The target is a cupin domain protein from Planctomycetia. Its site combines a largely hydrophobic stretch of β-strands with flanking loops and several charged side chains.

Target sequence: MAINHAPPAEIIHLQPLGAQIGSLKTHTLFKTDVMEAIRLVLPAGKQIAEHKAPGEITVQCLEGCVKFSVGETTHEMTAGDLLYLEAAQPHAVEALTDSSVLVTLILNKTH

The binder has 79 residues and meets this site mainly through helix 2, helix 3 and the loop between them.

Starting sequence: QNFFYTFDTPPAKRFKNVVLEIFKAGIFNEKALKRLDRAYEEFEELYSEDENADNEDFLEAVYMYHEARILIKQKMAKQ

Computed backbone of the complex, before any changes:
Amino acid sequence: MAINHAPPAEIIHLQPLGAQIGSLKTHTLFKTDVMEAIRLVLPAGKQIAEHKAPGEITVQCLEGCVKFSVGETTHEMTAGDLLYLEAAQPHAVEALTDSSVLVTLILNKTH
Amino acid sequence: QNFFYTFDTPPAKRFKNVVLEIFKAGIFNEKALKRLDRAYEEFEELYSEDENADNEDFLEAVYMYHEARILIKQKMAKQ
Repeated sequence: MAINHAPPAEIIHLQPLGAQIGSLKTHTLFKTDVMEAIRLVLPAGKQIAEHKAPGEITVQCLEGCVKFSVGETTHEMTAGDLLYLEAAQPHAVEALTDSSVLVTLILNKTH
Repeated sequence: QNFFYTFDTPPAKRFKNVVLEIFKAGIFNEKALKRLDRAYEEFEELYSEDENADNEDFLEAVYMYHEARILIKQKMAKQ
């Protein structure tokens, strides 16, 4: 059965997953023609190697601690920390502890 | 079209193959968009069932899906 995406105007609850980090998977919260919101579920030690997004993204740490790398710069993000990236900026993520991260992709039209 | 995503898991590889087939056929219309959308929905379902689910594959499949969808819509607008 298809993954349940949140409908518009309905609350998505983003409280910490806690121990469920070990058993839950990364998943989409909602998508439209122009955006997609994903909850990354990252057990301690999990890495996502350097990659690029096709649009601007916001990255918000919901729980835990992640190392977020952009070029030569590395940030340690904890709950409540937020940054954004322009399209095609290379970035990598490593969970230092059991973590979850909200990624929201914004898709831009060609100018 | 070059999609530079390297996938490790069967659901993601299957999704990539559908995307590549659409672009190889070179017919860009509403039917192609619906085929892409269905393939992505199937990917999400298969991923949820895969015991070897990979966070990188999921995220990059999201990126490939949206990149492909934008390209198809652009090509439709030029016809």

All structures and binding effects described here are computed, not measured.

## Step 1: Y40R

Y40R, compared with the starting design, is predicted to enhance affinity greatly. On helix 2, Tyr40 rests against target Lys31 and hydrogen-bonds to target Glu36. Arginine keeps the first contact, makes the second a salt bridge and adds a hydrogen bond to target Thr28. Its positive charge and multiple donors probably suit this polar patch. The variant becomes the working design.

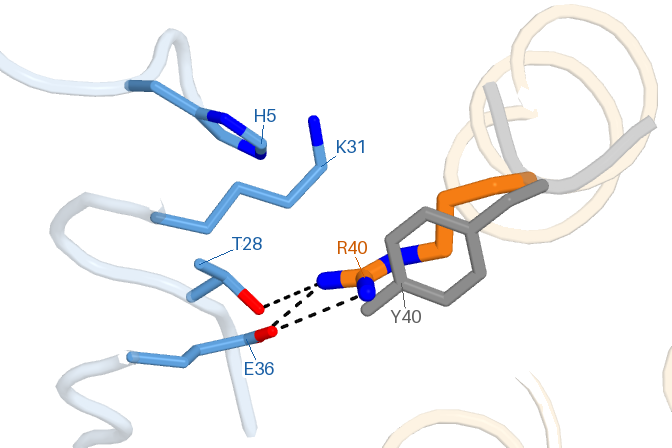
Y40R, with the old side chain gray, the new one orange, and target Thr28, Lys31 and Glu36 blue. In every panel, a dashed line is a polar contact in that particular model; a bond that most other predictions lack is treated as absent in the text.

## Step 2: S48W

The modelled grip of the S48W variant neither tightens nor loosens. Ser48 hydrogen-bonds to the backbone of target Met1 and Ala2. Tryptophan loses the Ala2 bond but lies against target Ile3 and Lys25, perhaps an even trade. Serine stays.

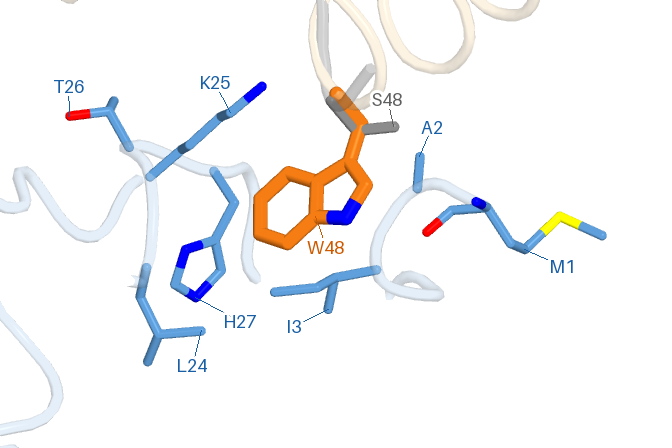
S48W beside target Met1, Ala2, Ile3 and Lys25.

## Step 3: S48Y, D50E, F58Q, H66K

According to the model, S48Y, D50E, F58Q and H66K together likely diminish binding severely. Phe58 covers target Thr26, His27 and Ile38; glutamine gives up the last two and bonds to target Thr28. Tyr48 trades hydrogen bonds for packing, Glu50 keeps the backbone bond to target Lys25, and Lys66 pairs with target Glu36. Losing aromatic packing is a plausible cause, but no edit is isolated. None is kept.

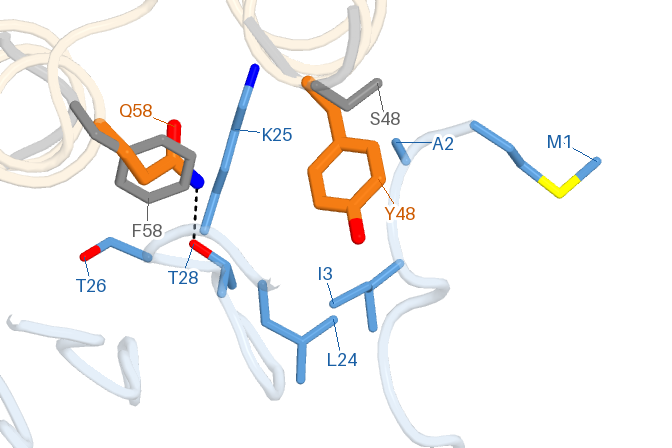
S48Y and F58Q with target Met1, Ile3, Lys25, Thr26 and Thr28.

## Step 4: Y63F

With Y63F in place, predicted binding is about the same as for the working design. Either ring touches target His51, Lys52, Ala53, Pro54 and Leu105, suggesting that the hydroxyl adds little. Tyrosine stays.

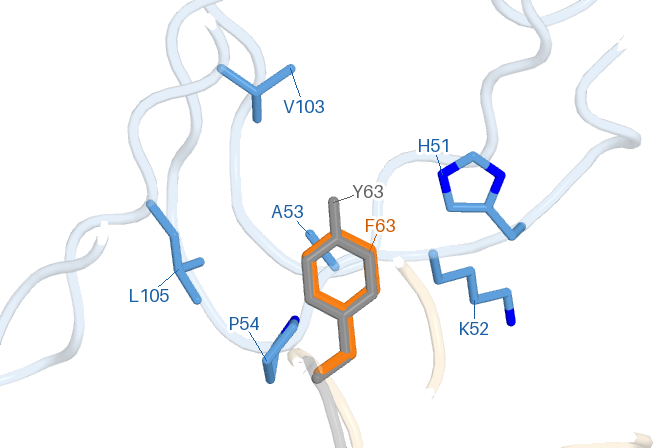
Y63F among target His51, Pro54 and Leu105.

## Step 5: D50P

In the computational screen, D50P is predicted to weaken binding. The backbone of Asp50, in the binder's loop, hydrogen-bonds to target Lys25, whereas proline hardly reaches that residue. Proline lacks an amide hydrogen and restricts the backbone, either of which could cost the bond. Aspartate stays.

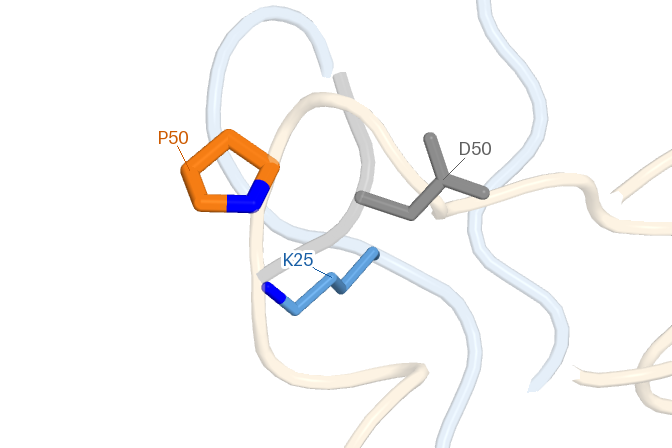
D50P near target Lys25.

## Step 6: A53I

A53I registers as a predicted regression from the working design. The binder's Ala53 nestles against target Lys25, but isoleucine only grazes it, and binder Ser48 loses its backbone bond to the same lysine. A branched side chain may disturb how the loop sits. Alanine stays.

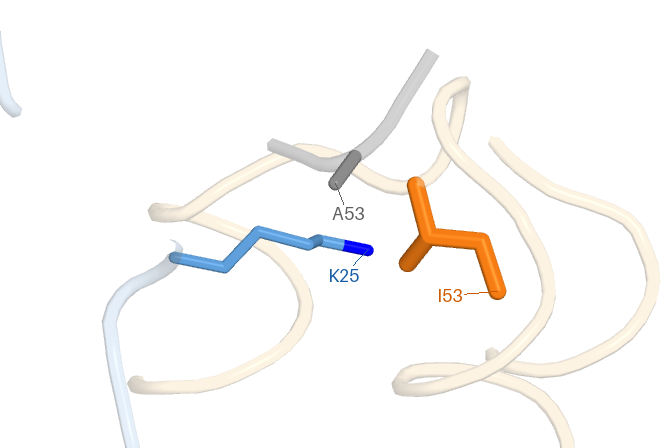
A53I near target Lys25.

## Step 7: S48D

S48D, compared with the working design, is predicted to preserve affinity. Aspartate loses serine's hydrogen bond to target Met1 but keeps those to target Ala2 and Lys25. The position appears to tolerate charge as well as bulk. The edit is set aside.

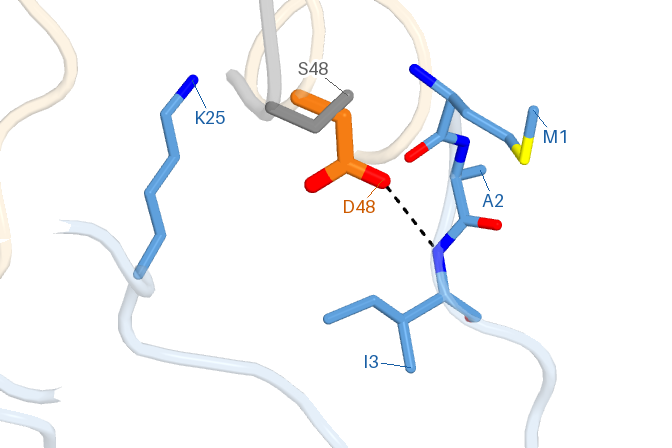
S48D beside target Met1, Ala2 and Lys25.

## Step 8: N55P

The computed grip of the N55P variant tightens. At the start of helix 3, Asn55 hydrogen-bonds to target Thr26 and touches target Leu42 and Ile48. Proline forgoes the bond and sits against target Leu42 and Lys46, while binder Glu56 gains a bond to the backbone of target Ala49. Proline often fits a helix's first turn, so it may steady the helix while offering a nonpolar surface. The edit is carried forward.

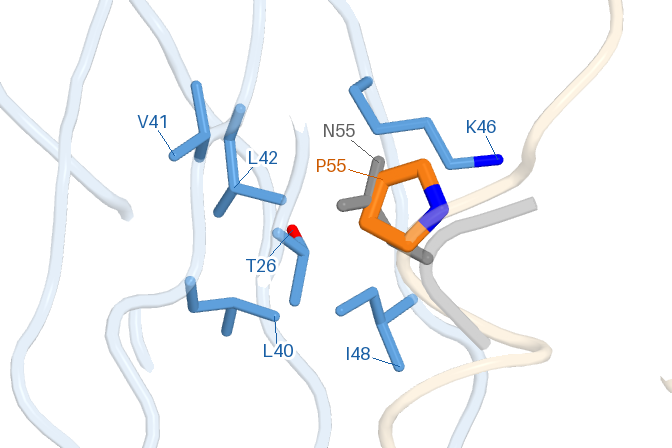
N55P with target Thr26, Leu42, Lys46 and Ile48.

## Step 9: D8K, E60L, H66M, K78E

From what the model says, D8K, E60L, H66M and K78E together likely enhance binding. Methionine gives up the hydrogen bond from His66 to target Glu36 and lies along target Val34, Met35, Glu36 and Leu105. Leu60 settles on target His51, which glutamate scarcely met. Lys8 sits near the like-charged target Lys46, and position 78 has no lasting contact either way. Better hydrophobic packing is a reasonable explanation, though credit cannot be divided. All four join the working design.

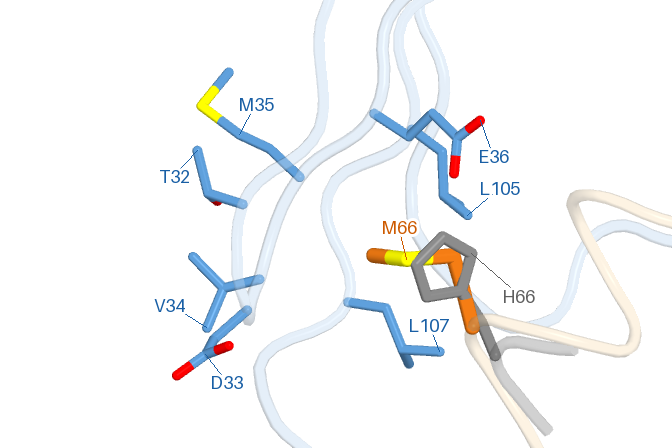
H66M with target Val34, Met35, Glu36 and Leu105.

## Step 10: K8M

With K8M in place, binding is expected to match the working design. Methionine removes the positive charge near target Lys46 and makes no stable contact itself, so that repulsion is probably minor. Lysine stays.

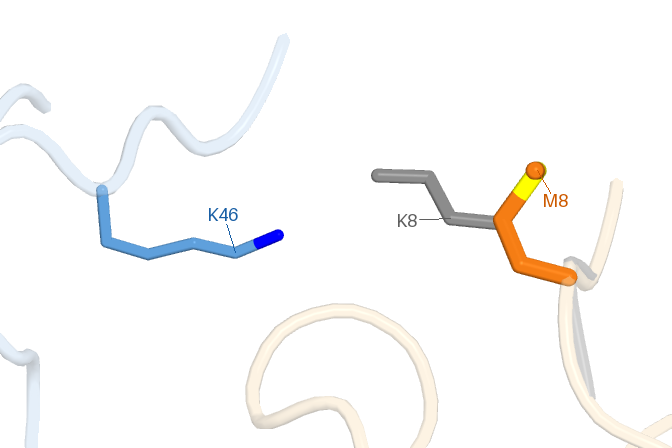
K8M and target Lys46.

## Step 11: E45V, S48M, L59A, L60F

The screen predicts that E45V, S48M, L59A and L60F together weaken binding. Leu59 spans target Ile38 and Ile48, but alanine reaches only Ile48. Met48 loses serine's bonds to the target's first two residues. Val45 gains packing with target Met1, and Phe60 with target Ala49. These gains may fail to offset a gap at binder position 59, although the edits are not separated. All are dropped.

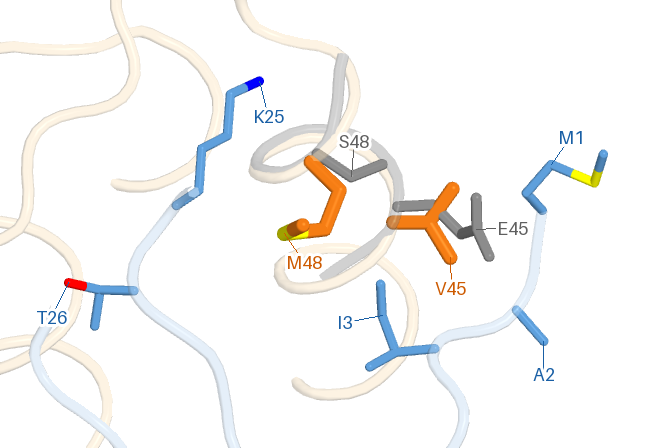
S48M and E45V near target Met1, Ala2 and Lys25.

## Step 12: E44N, Y47L, D50N, E67K

The set E44N, Y47L, D50N and E67K marks a computed regression from the working design. Asn44 loses glutamate's hydrogen bond to target His5. Target Lys25 loses both the ring of binder Tyr47 and the backbone bond from binder position 50. Lys67, like glutamate, touches target Pro54. The lost contacts could together explain the decline, and the set is discarded.

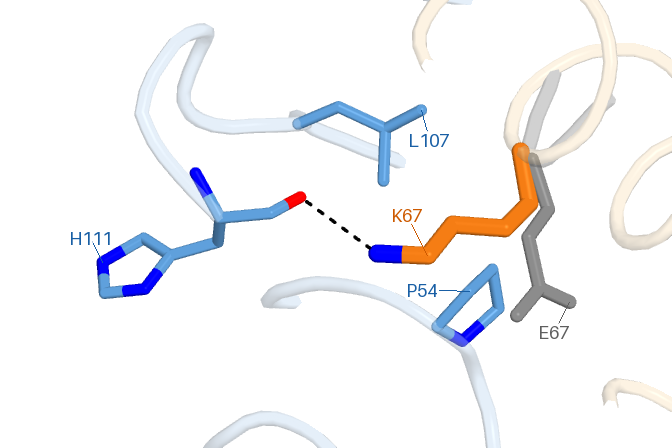
E67K with target Pro54, Leu107 and His111.

## Step 13: Y63F

Y63F, compared with the current working design, is predicted to preserve affinity. Phenylalanine retains tyrosine's contacts and adds target Lys52 and Ile57 without evident benefit. Again the hydroxyl looks dispensable, but tyrosine stays.

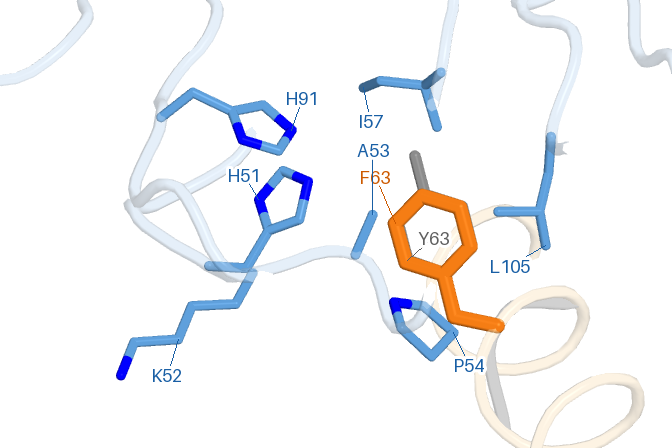
Y63F among target His51, Lys52, Pro54, Ile57 and Leu105.

## Step 14: E49Q

The predicted grip of the E49Q variant is unchanged. Glutamate only brushes target Met1 and Lys25, and glutamine only Lys25, so the charge seems to matter little. The edit is not kept.

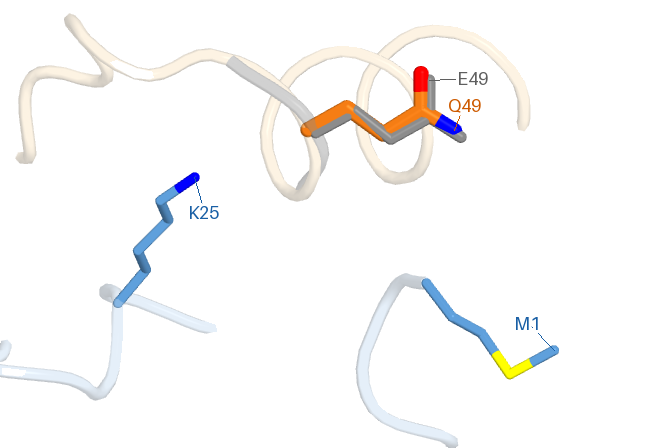
E49Q near target Met1 and Lys25.

## Step 15: D54E

By the model's account, D54E likely has no effect on binding. Both acids form a salt bridge with target Lys46, whose flexible side chain presumably accommodates the extra length. Aspartate stays.

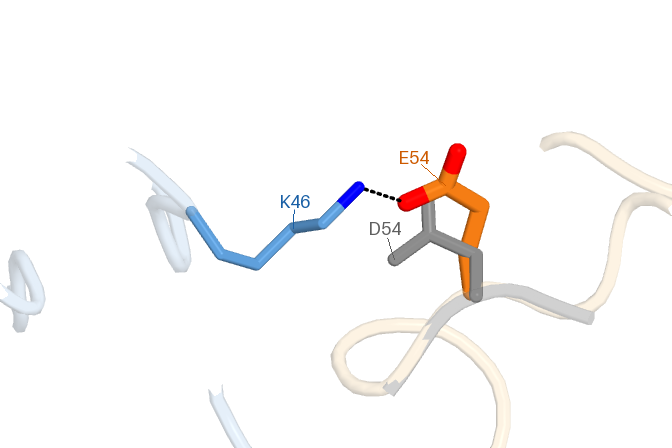
D54E beside target Lys46.

## Step 16: D54N

With D54N in place, modelled binding is about level with the working design. A neutral hydrogen bond replaces the salt bridge to target Lys46, suggesting that a polar partner suffices. Aspartate again stays.

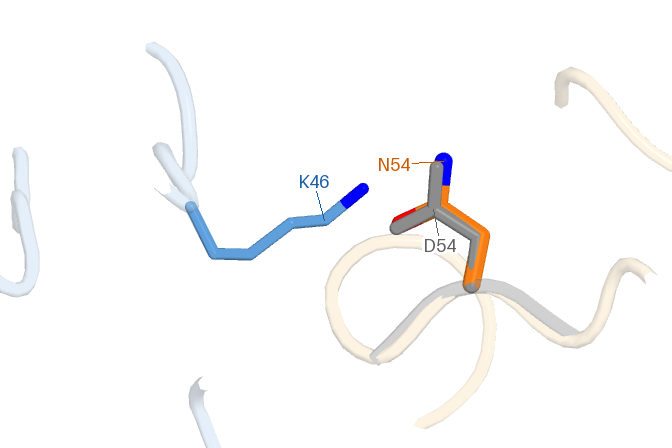
D54N beside target Lys46.

## What this target wants

The best design of the series carries D8K, Y40R, N55P, E60L, H66M and K78E. It is predicted to bind far better than the start, and its interface is modelled with confidence.

Final sequence: QNFFYTFKTPPAKRFKNVVLEIFKAGIFNEKALKRLDRAREEFEELYSEDENADPEDFLLAVYMYMEARILIKQKMAEQ

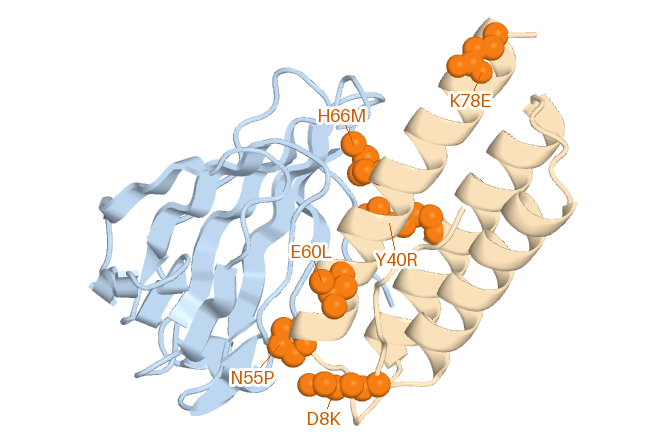
The final complex, with the target pale blue, the binder pale orange and side chains that differ from the start as orange spheres.

The predictions favor a hydrophobic face on binder helix 3: proline at 55, aromatic rings at 58 and 63, leucines at 59 and 60, and methionine at 66. These cover target Ile38, Leu42, Ile48, His51 and Leu105, though support for positions 58, 59, 60 and 66 comes only from combined edits.

Beside that face, the clearest preference is for arginine at binder position 40, reaching target Glu36 and Thr28. Binder Arg69 and Lys73 pair with target Asp33, but their importance is untested. Binder positions 8, 48, 49 and 54 tolerate the single edits tried.

The predictions argue against proline at 50 or isoleucine at 53, where the binder's loop meets target Lys25. More tentatively, they disfavor making Phe58 polar, shrinking Leu59 or giving up the contacts of Glu44 and Tyr47.